The target is an HTH merR-type domain-containing protein from Eubacteriales.

Target sequence: MNREEIILRYQLSEDLLDAYLALGFQENNREDLELWMTLKQIGFDQNEMKTYMLLSKQAERTQGCRLKMLQKQRVKLLDEIHRGQACLDKVDYLKHMLQKERQLG

Starting binder sequence: SNEEGDRALARELVVAARAAKDDEELTLIAAQAFEEIRAGFLPELVEVIAQRGGLFGLENLMNIISLYDDKEAAERFKARVREIYDEKKAAQQ

Backbone model:
């Protein structure tokens, strides 16, 4: 898979692909590339992605660090879910009030 | 681990950090410290890594420091590393 195919398949920016390659990872390593994109999808910023990938080169020595990074991200994602639920409640309230207004009209 | 073990390993890692060849080695030393040493024993190690590292190494270091359970120590270390980071970044202009 060439550079252009990778960008299109994974919807990568040039900057993200360049960062991945600068760490010494290869375009033809599907497992590493999929990990890189998973880290982006779960919401790591580019620096966190770089740190995680670097640690993964020494997988057995860095398990605790990498687990803690994922735990921290899990907490962030749960907070966003709770915020989303609160927003849905507000949408439902406004829908209810609009539906009630239409019935009166 | 006990105080004597933490202190001894911290000294060993300071020696390793002074000999490290690049930001990758510095980052792995920081990760080992996270795994094995309580934060109270790390001020010298954090300083050595921060002084020797490039911008990439310091970004990695701050990410690892953010993982400590001792949040007050983590914030103090991060503030110091950020200060050094900003100095290094300004010097590259």
């Amino acid at each position: 898979m060439n550079r252009e195919e990778i960008i299109l398949r994974y919807q990568l920016s040039e900057d993200l692909l360049d960062a991945y390659l600068a760490l010494g990872f290869q375009e033809n390593n599907r497992e590493d590339l999929e990990l890189w994109m998973t880290l982006k999808q779960i919401g790591f910023d580019q620096n966190e992605m770089k740190t995680y990938m670097l640690l993964s080169k020494q997988a057995e020595r860095t398990q605790g660090c990498r687990l803690k990074m994922l735990q921290k991200q899990r907490v962030k994602l749960l907070d966003e879910i709770h915020r989303g639920q609160a927003c849905l409640d507000k949408v439902d309230y406004l829908k209810h009030m609009l539906q009630k207004e239409r019935q009166l009209g | 681990s006990n105080e004597e073990g933490d202190r001894a390993l911290a000294r060993e890692l300071v020696v390793a950090a002074r000999a490290a060849k690049d930001d990758e080695e510095l980052t792995l030393i920081a990760a080992q410290a996270f795994e094995e040493i309580r934060a109270g024993f790390l001020p010298e190690l954090v300083e050595v890594i921060a002084q020797r590292g490039g911008l990439f190494g310091l970004e990695n270091l701050m990410n690892i420091i953010s993982l400590y359970d001792d949040k007050e120590a983590a914030e103090r270390f991060k503030a110091r590393v950020r200060e050094i980071y900003d100095e290094k970044k300004a010097a590259q202009q």

All the structures and binding outcomes described here come from computation, and none has been measured in an experiment.

## Mutant 1: E35W

The edit E35W is expected to reduce affinity sharply compared with the starting design. Glu35, in the binder's second helix, lies against the target's Gly64 and hydrogen bonds to the backbone of Gly64 and Cys65. Trp35 finds no lasting partner, and the binder shifts on the target. In the process, binder Thr27 leaves target Leu54, and binder Asn63 loses its hold on target Glu48 and the backbone of Asn47.

Glycine has no side chain, so a partner can come close to the backbone there. A large, rigid indole probably cannot fit this close approach. The starting design is kept.

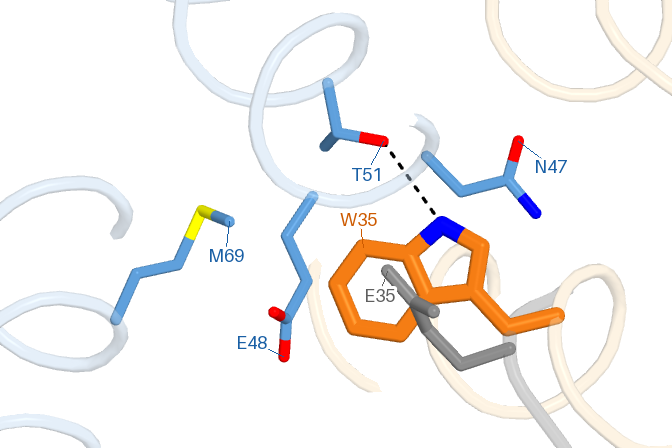
E35W, with the old binder laid onto the new pose, the old side chain in gray, the new one in orange, and target Asn47, Glu48, Thr51 and Met69 in blue. Dashes in these pictures mark polar contacts in a single prediction; the text counts only contacts that most of the models share.

## Mutant 2: E35M and E59N

With E35M and E59N together, predicted binding is improved. Met35 gives up the backbone hydrogen bonds of glutamate and instead rests against the target's Gly64, Cys65 and Lys68. In the binder's fourth helix, Asn59 touches target Asn47 just as Glu59 did. Binder Leu67 also gains a contact with target Lys72.

Methionine is unbranched and flexible, so it may follow a surface that tryptophan could not, without bringing a charge into the interface. Both edits remove a negative charge, however, and neither is tested alone, so the gain belongs to the pair. This mutant becomes the best design so far.

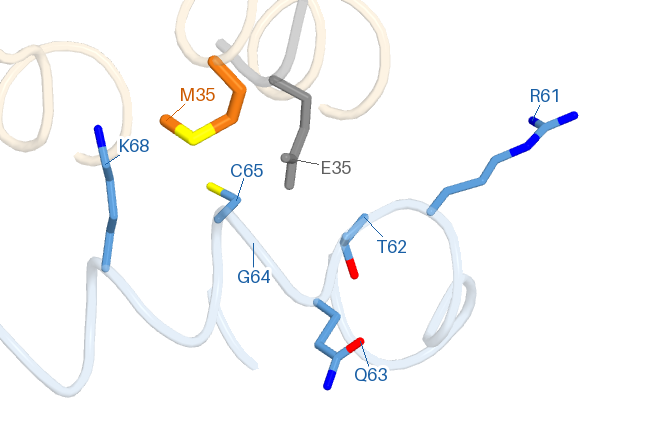
E35M beside target Arg61, Thr62, Gln63, Gly64, Cys65 and Lys68.

## Mutant 3: A31I

A31I underperforms the best design so far by a wide margin in silico. Ala31, one turn from Met35 in the binder's second helix, presses its methyl group against target Cys65. With isoleucine there, the complex can no longer be modelled reliably, so there are no new contacts to interpret. The likely explanation is that alanine already fills the available space and a branched side chain holds the helix away from the target. Ala31 stays.

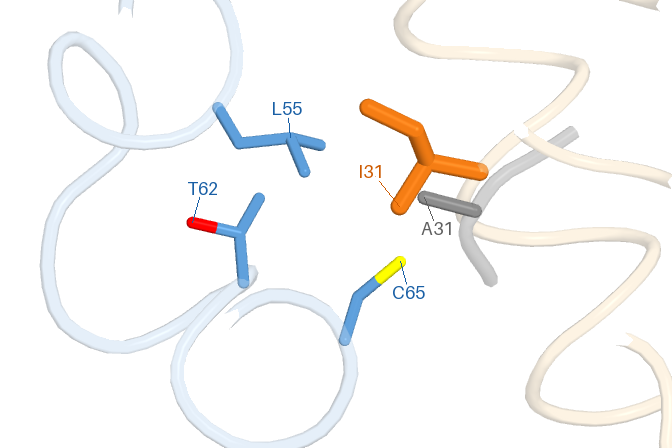
A31I with target Leu55, Thr62 and Cys65.

## Mutant 4: S66L

Predicted binding is greatly reduced by S66L. Ser66, in the binder's fourth helix, only grazes target Lys72, and Leu66 does no more than that. The contacts do not explain the loss, and the edit is discarded.

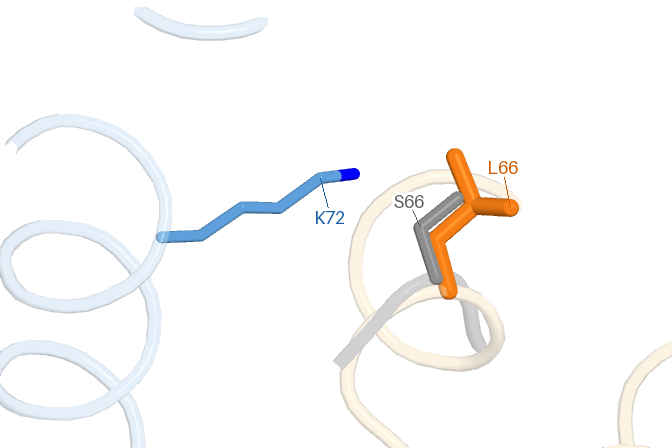
S66L next to target Lys72.

## Mutant 5: T27V and N60S

Combining T27V with N60S leaves predicted binding essentially unchanged. In the binder's second helix, Val27 meets target Leu54 as Thr27 did. The two side chains have nearly the same shape, with a methyl in place of a hydroxyl. In the fourth helix, Ser60 preserves both the hydrogen bond and the close contact that Asn60 makes with target Thr51.

The neighbors rearrange somewhat. Binder Asn63 trades its hydrogen bond to the backbone of target Asn47 for another to the same residue, and stops nestling against Glu48 and Thr51. Binder Ser66 gains a hydrogen bond to target Lys72. Both edits may be tolerated, or their effects may cancel. Neither is carried forward.

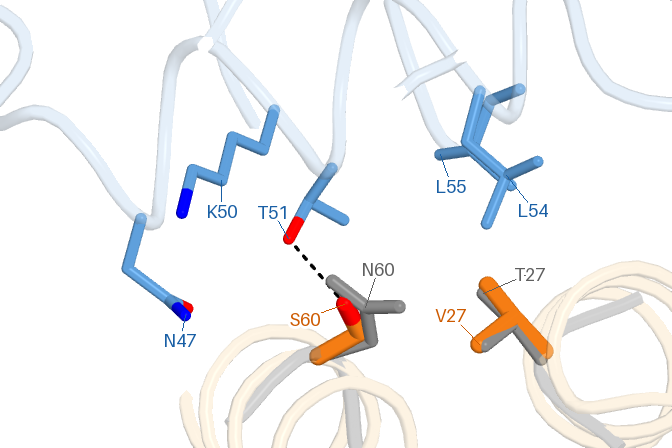
N60S and T27V with target Asn47, Lys50, Thr51, Leu54 and Leu55.

## Mutant 6: F56V

F56V is expected to weaken affinity substantially. Phe56, in the binder's fourth helix, lies against a patch formed by target Leu23, Lys50 and Leu54. Leucines and the hydrocarbon stem of a lysine make a good bed for an aromatic ring. Val56 makes no consistent contact with the target, and binder Asn63 also slips away from target Glu48 and Thr51.

Valine is still hydrophobic, so the problem appears to be reach: it is too short to cover the patch. The binder keeps Phe56.

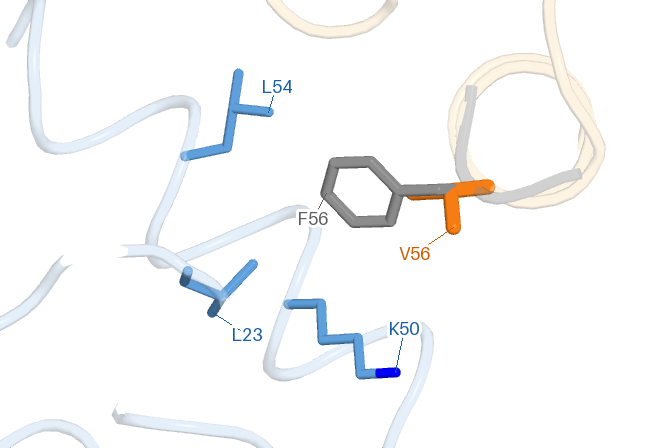
F56V with target Leu23, Lys50 and Leu54.

## Mutant 7: E24L

The E24L mutant falls far behind the best design so far in silico. Glu24, in the binder's second helix, does two jobs: its stem leans on target Leu54, while its carboxylate forms a salt bridge with target Lys57. Leu24 keeps the contact with Leu54 but cannot pair with the lysine. Further along the interface, binder Asn60 loosens against target Thr51, and binder Leu67 loses target Lys72.

A greasier side chain beside Leu54 does not seem to make up for the missing charge pair. The edit is dropped.

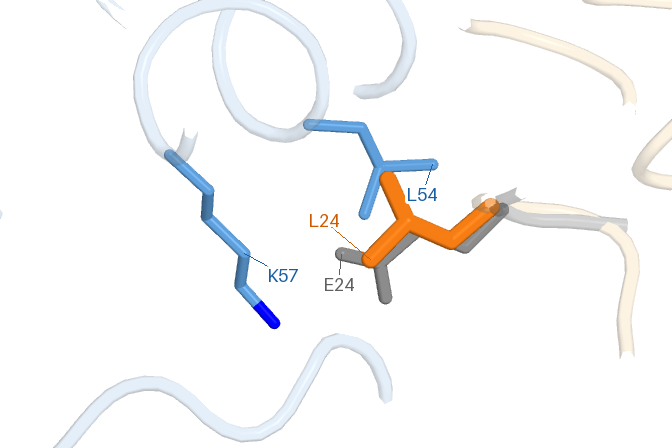
E24L facing target Leu54 and Lys57.

## Mutant 8: E24W

E24W causes a steep fall in predicted binding. In place of a complex with binder Glu24 against target Leu54 and Lys57, the prediction gives no trustworthy arrangement of the two proteins. Like leucine, tryptophan cannot form the salt bridge, and its bulk may add a clash. Together these mutants suggest that the negative charge matters at this position, and Glu24 is retained.

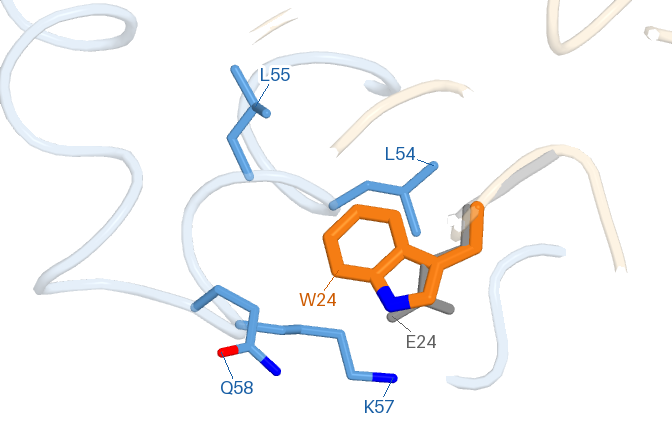
E24W with target Leu54, Leu55, Lys57 and Gln58.

## Mutant 9: A31H

With A31H, predicted binding is strongly reduced. The snug contact between binder Ala31 and target Cys65 gives way to a complex too uncertain to read. Histidine is flat and polar, whereas isoleucine is branched and hydrophobic, yet the outcome is the same. What they share is being much larger than alanine, which points to lack of room as the cause. Ala31 again stays.

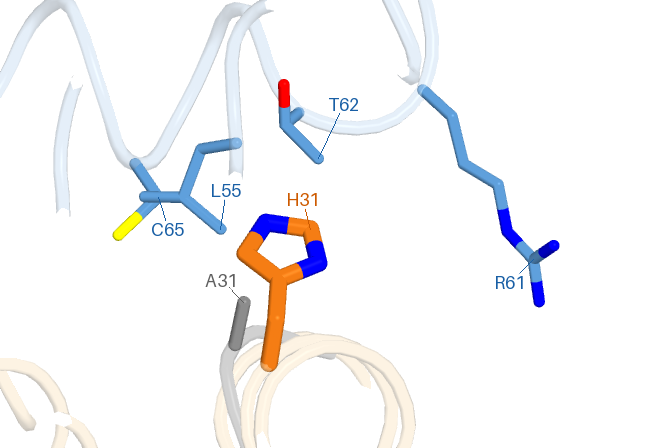
A31H with target Leu55, Arg61, Thr62 and Cys65.

## Mutant 10: L67N

L67N is expected to lower affinity considerably. Leu67, near the end of the binder's fourth helix, sits against target Lys68, Met69 and Lys72. Asn67 still touches Lys68 and Met69 but no longer reaches Lys72. Binder Ile64 picks up a contact with target Cys65, which does not rescue the mutant.

Although the lysines carry charged tips, their stems and the methionine can present a largely nonpolar surface. An amide placed there probably gives up water without gaining a hydrogen bond in return. The edit is not kept.

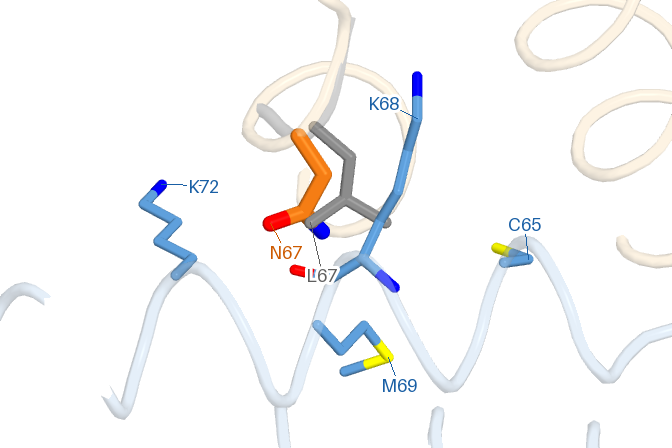
L67N among target Cys65, Lys68, Met69 and Lys72.

## Mutant 11: T27W

T27W heavily underperforms in silico. Binder Thr27 rests on target Leu54, but with Trp27 no dependable binding mode emerges. Valine, which matches threonine in size, kept that contact in mutant 5. The position therefore seems able to do without a hydroxyl but unable to house a large ring system. Thr27 remains in place.

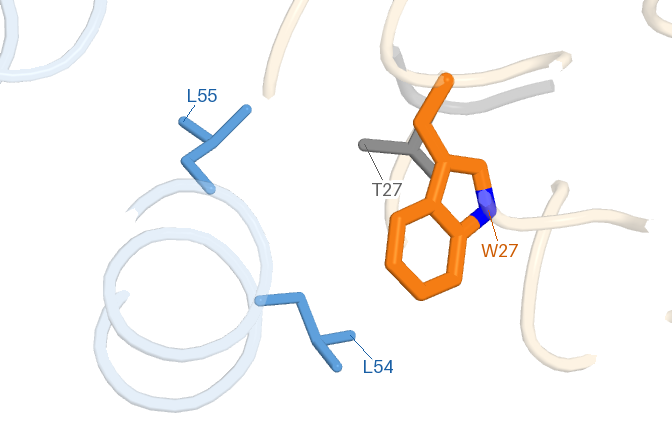
T27W near target Leu54 and Leu55.

## Mutant 12: L67V

L67V is expected to enhance affinity. Val67 keeps the leucine's contacts with target Lys68, Met69 and Lys72, and binder Ile64 now reaches target Cys65.

A shorter side chain may let the fourth helix settle closer to the target. The Ile64 contact cannot be the whole explanation, since it also appeared with Asn67. Valine differs in allowing that contact while staying nonpolar and keeping Lys72 engaged, so the position seems to suit a side chain that is both compact and hydrophobic. L67V joins E35M and E59N in the best design so far.

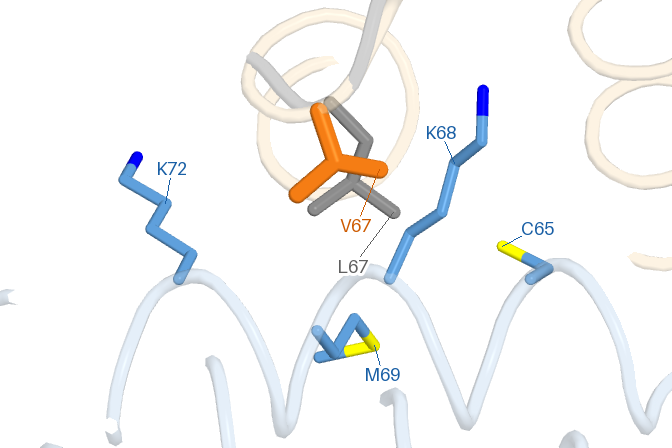
L67V among target Cys65, Lys68, Met69 and Lys72.

## Mutant 13: F56T

Predicted binding drops markedly with F56T. Binder Thr56 fails to hold any of the phenylalanine's contacts with target Leu23, Lys50 and Leu54. Threonine is about as short as valine and more polar, and both leave this patch uncovered. That strengthens the inference that a large hydrophobic side chain is needed here, and Phe56 is kept.

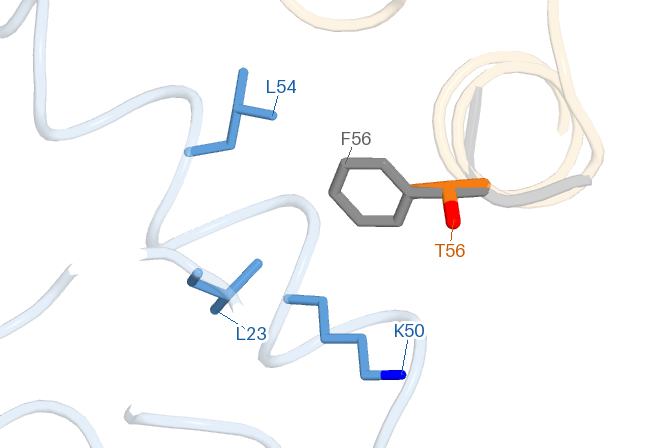
F56T with target Leu23, Lys50 and Leu54.

## Mutant 14: L28E

The edit L28E is predicted to cost a great deal of affinity. Leu28, in the binder's second helix, touches Gln58 in a loop of the target, and Glu28 touches the same residue. The contacts alone do not account for the result. One possibility is that the carboxylate becomes partly shielded from water without finding a charged partner, a penalty that leucine does not pay. Leu28 stays.

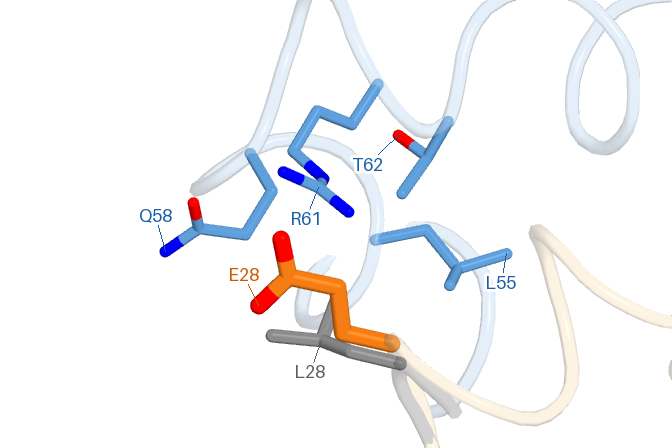
L28E with target Leu55, Gln58, Arg61 and Thr62.

## Mutant 15: Q32D

The Q32D mutant outperforms the best design so far in silico. Gln32, in the binder's second helix, only brushes target Arg61, whereas Asp32 forms a salt bridge with it. Binder Leu28, one turn away, now also lies against Arg61.

The carboxylate complements the arginine's positive charge and may hold its long side chain where the leucine can meet it. Compare L28E, which added a negative charge nearby but formed no salt bridge: the exact placement of a charge appears to decide its value. Q32D is carried forward.

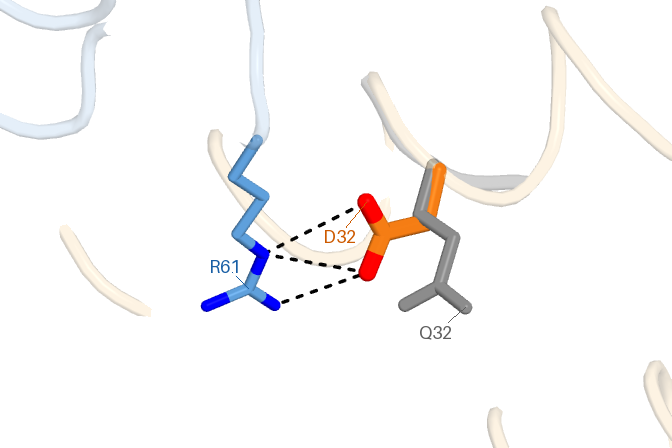
Q32D facing target Arg61.

## Mutant 16: D32A and V67L

Making D32A and V67L together greatly reduces predicted binding. Binder Ala32 has no stable contact with the target, so the salt bridge to Arg61 disappears, as does the contact between binder Leu28 and that arginine. Binder Leu67 still meets target Lys68, Met69 and Lys72, but binder Ile64 parts from target Cys65.

The contacts gained in mutants 12 and 15 are thus undone. Both edits plausibly contribute, although this mutant cannot apportion the loss between them. Neither is adopted.

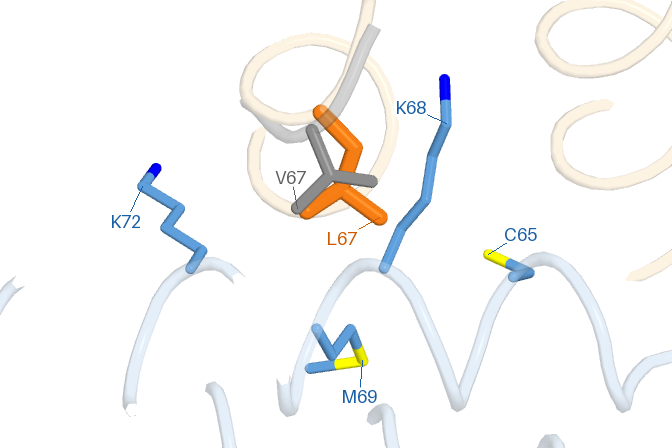
V67L with target Cys65, Lys68, Met69 and Lys72.

## The final design

The best design overall is mutant 15, which carries Q32D, E35M, E59N and L67V. Its predicted binding is greatly improved over the starting design, and its interface is modelled with confidence.

Final binder sequence: SNEEGDRALARELVVAARAAKDDEELTLIAADAFMEIRAGFLPELVEVIAQRGGLFGLNNLMNIISVYDDKEAAERFKARVREIYDEKKAAQQ

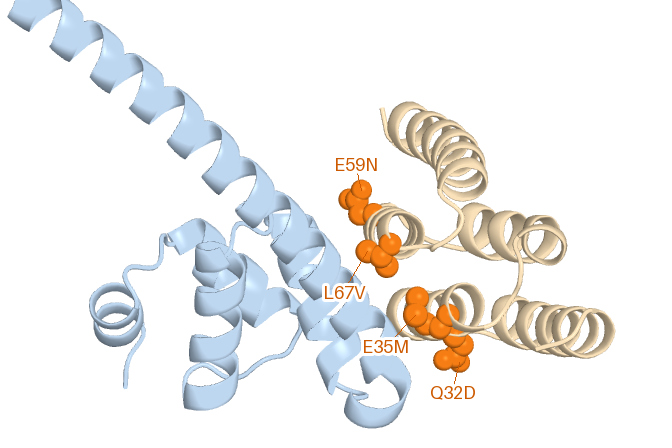
The whole final complex, with the target in pale blue, the binder in pale orange, and the side chains that differ from the start as orange spheres.

## What this target wants

The binder's second and fourth helices carry the interface. On the second, the predictions favor acidic side chains that pair directly with the target's basic ones: Glu24 with Lys57, and Asp32 with Arg61. Between them, they favor a compact residue at position 27 against target Leu54, leucine at 28 against Gln58 and Arg61, and alanine at 31 against Cys65. Flexible Met35 suits the surface around target Gly64, though it was tested only together with Asn59.

On the fourth helix, the predictions favor the large ring of Phe56 over target Leu23, Lys50 and Leu54, and the small, nonpolar Val67 against Lys68, Met69 and Lys72, with binder Ile64 touching Cys65. Binder Asn60 and Asn63 supply hydrogen bonds around target Thr51 and Asn47, and serine can make the same bond at position 60. Binder Asp69, in a loop, adds a salt bridge to target Lys68, but was never varied.

The predictions disfavor tryptophan at binder positions 24, 27 and 35, enlarging Ala31, shrinking Phe56, removing the charge at 24, and placing glutamate at 28, leucine at 66 or asparagine at 67. Overall, they favor side chains sized to the space available, with charges placed where a partner on the target can meet them.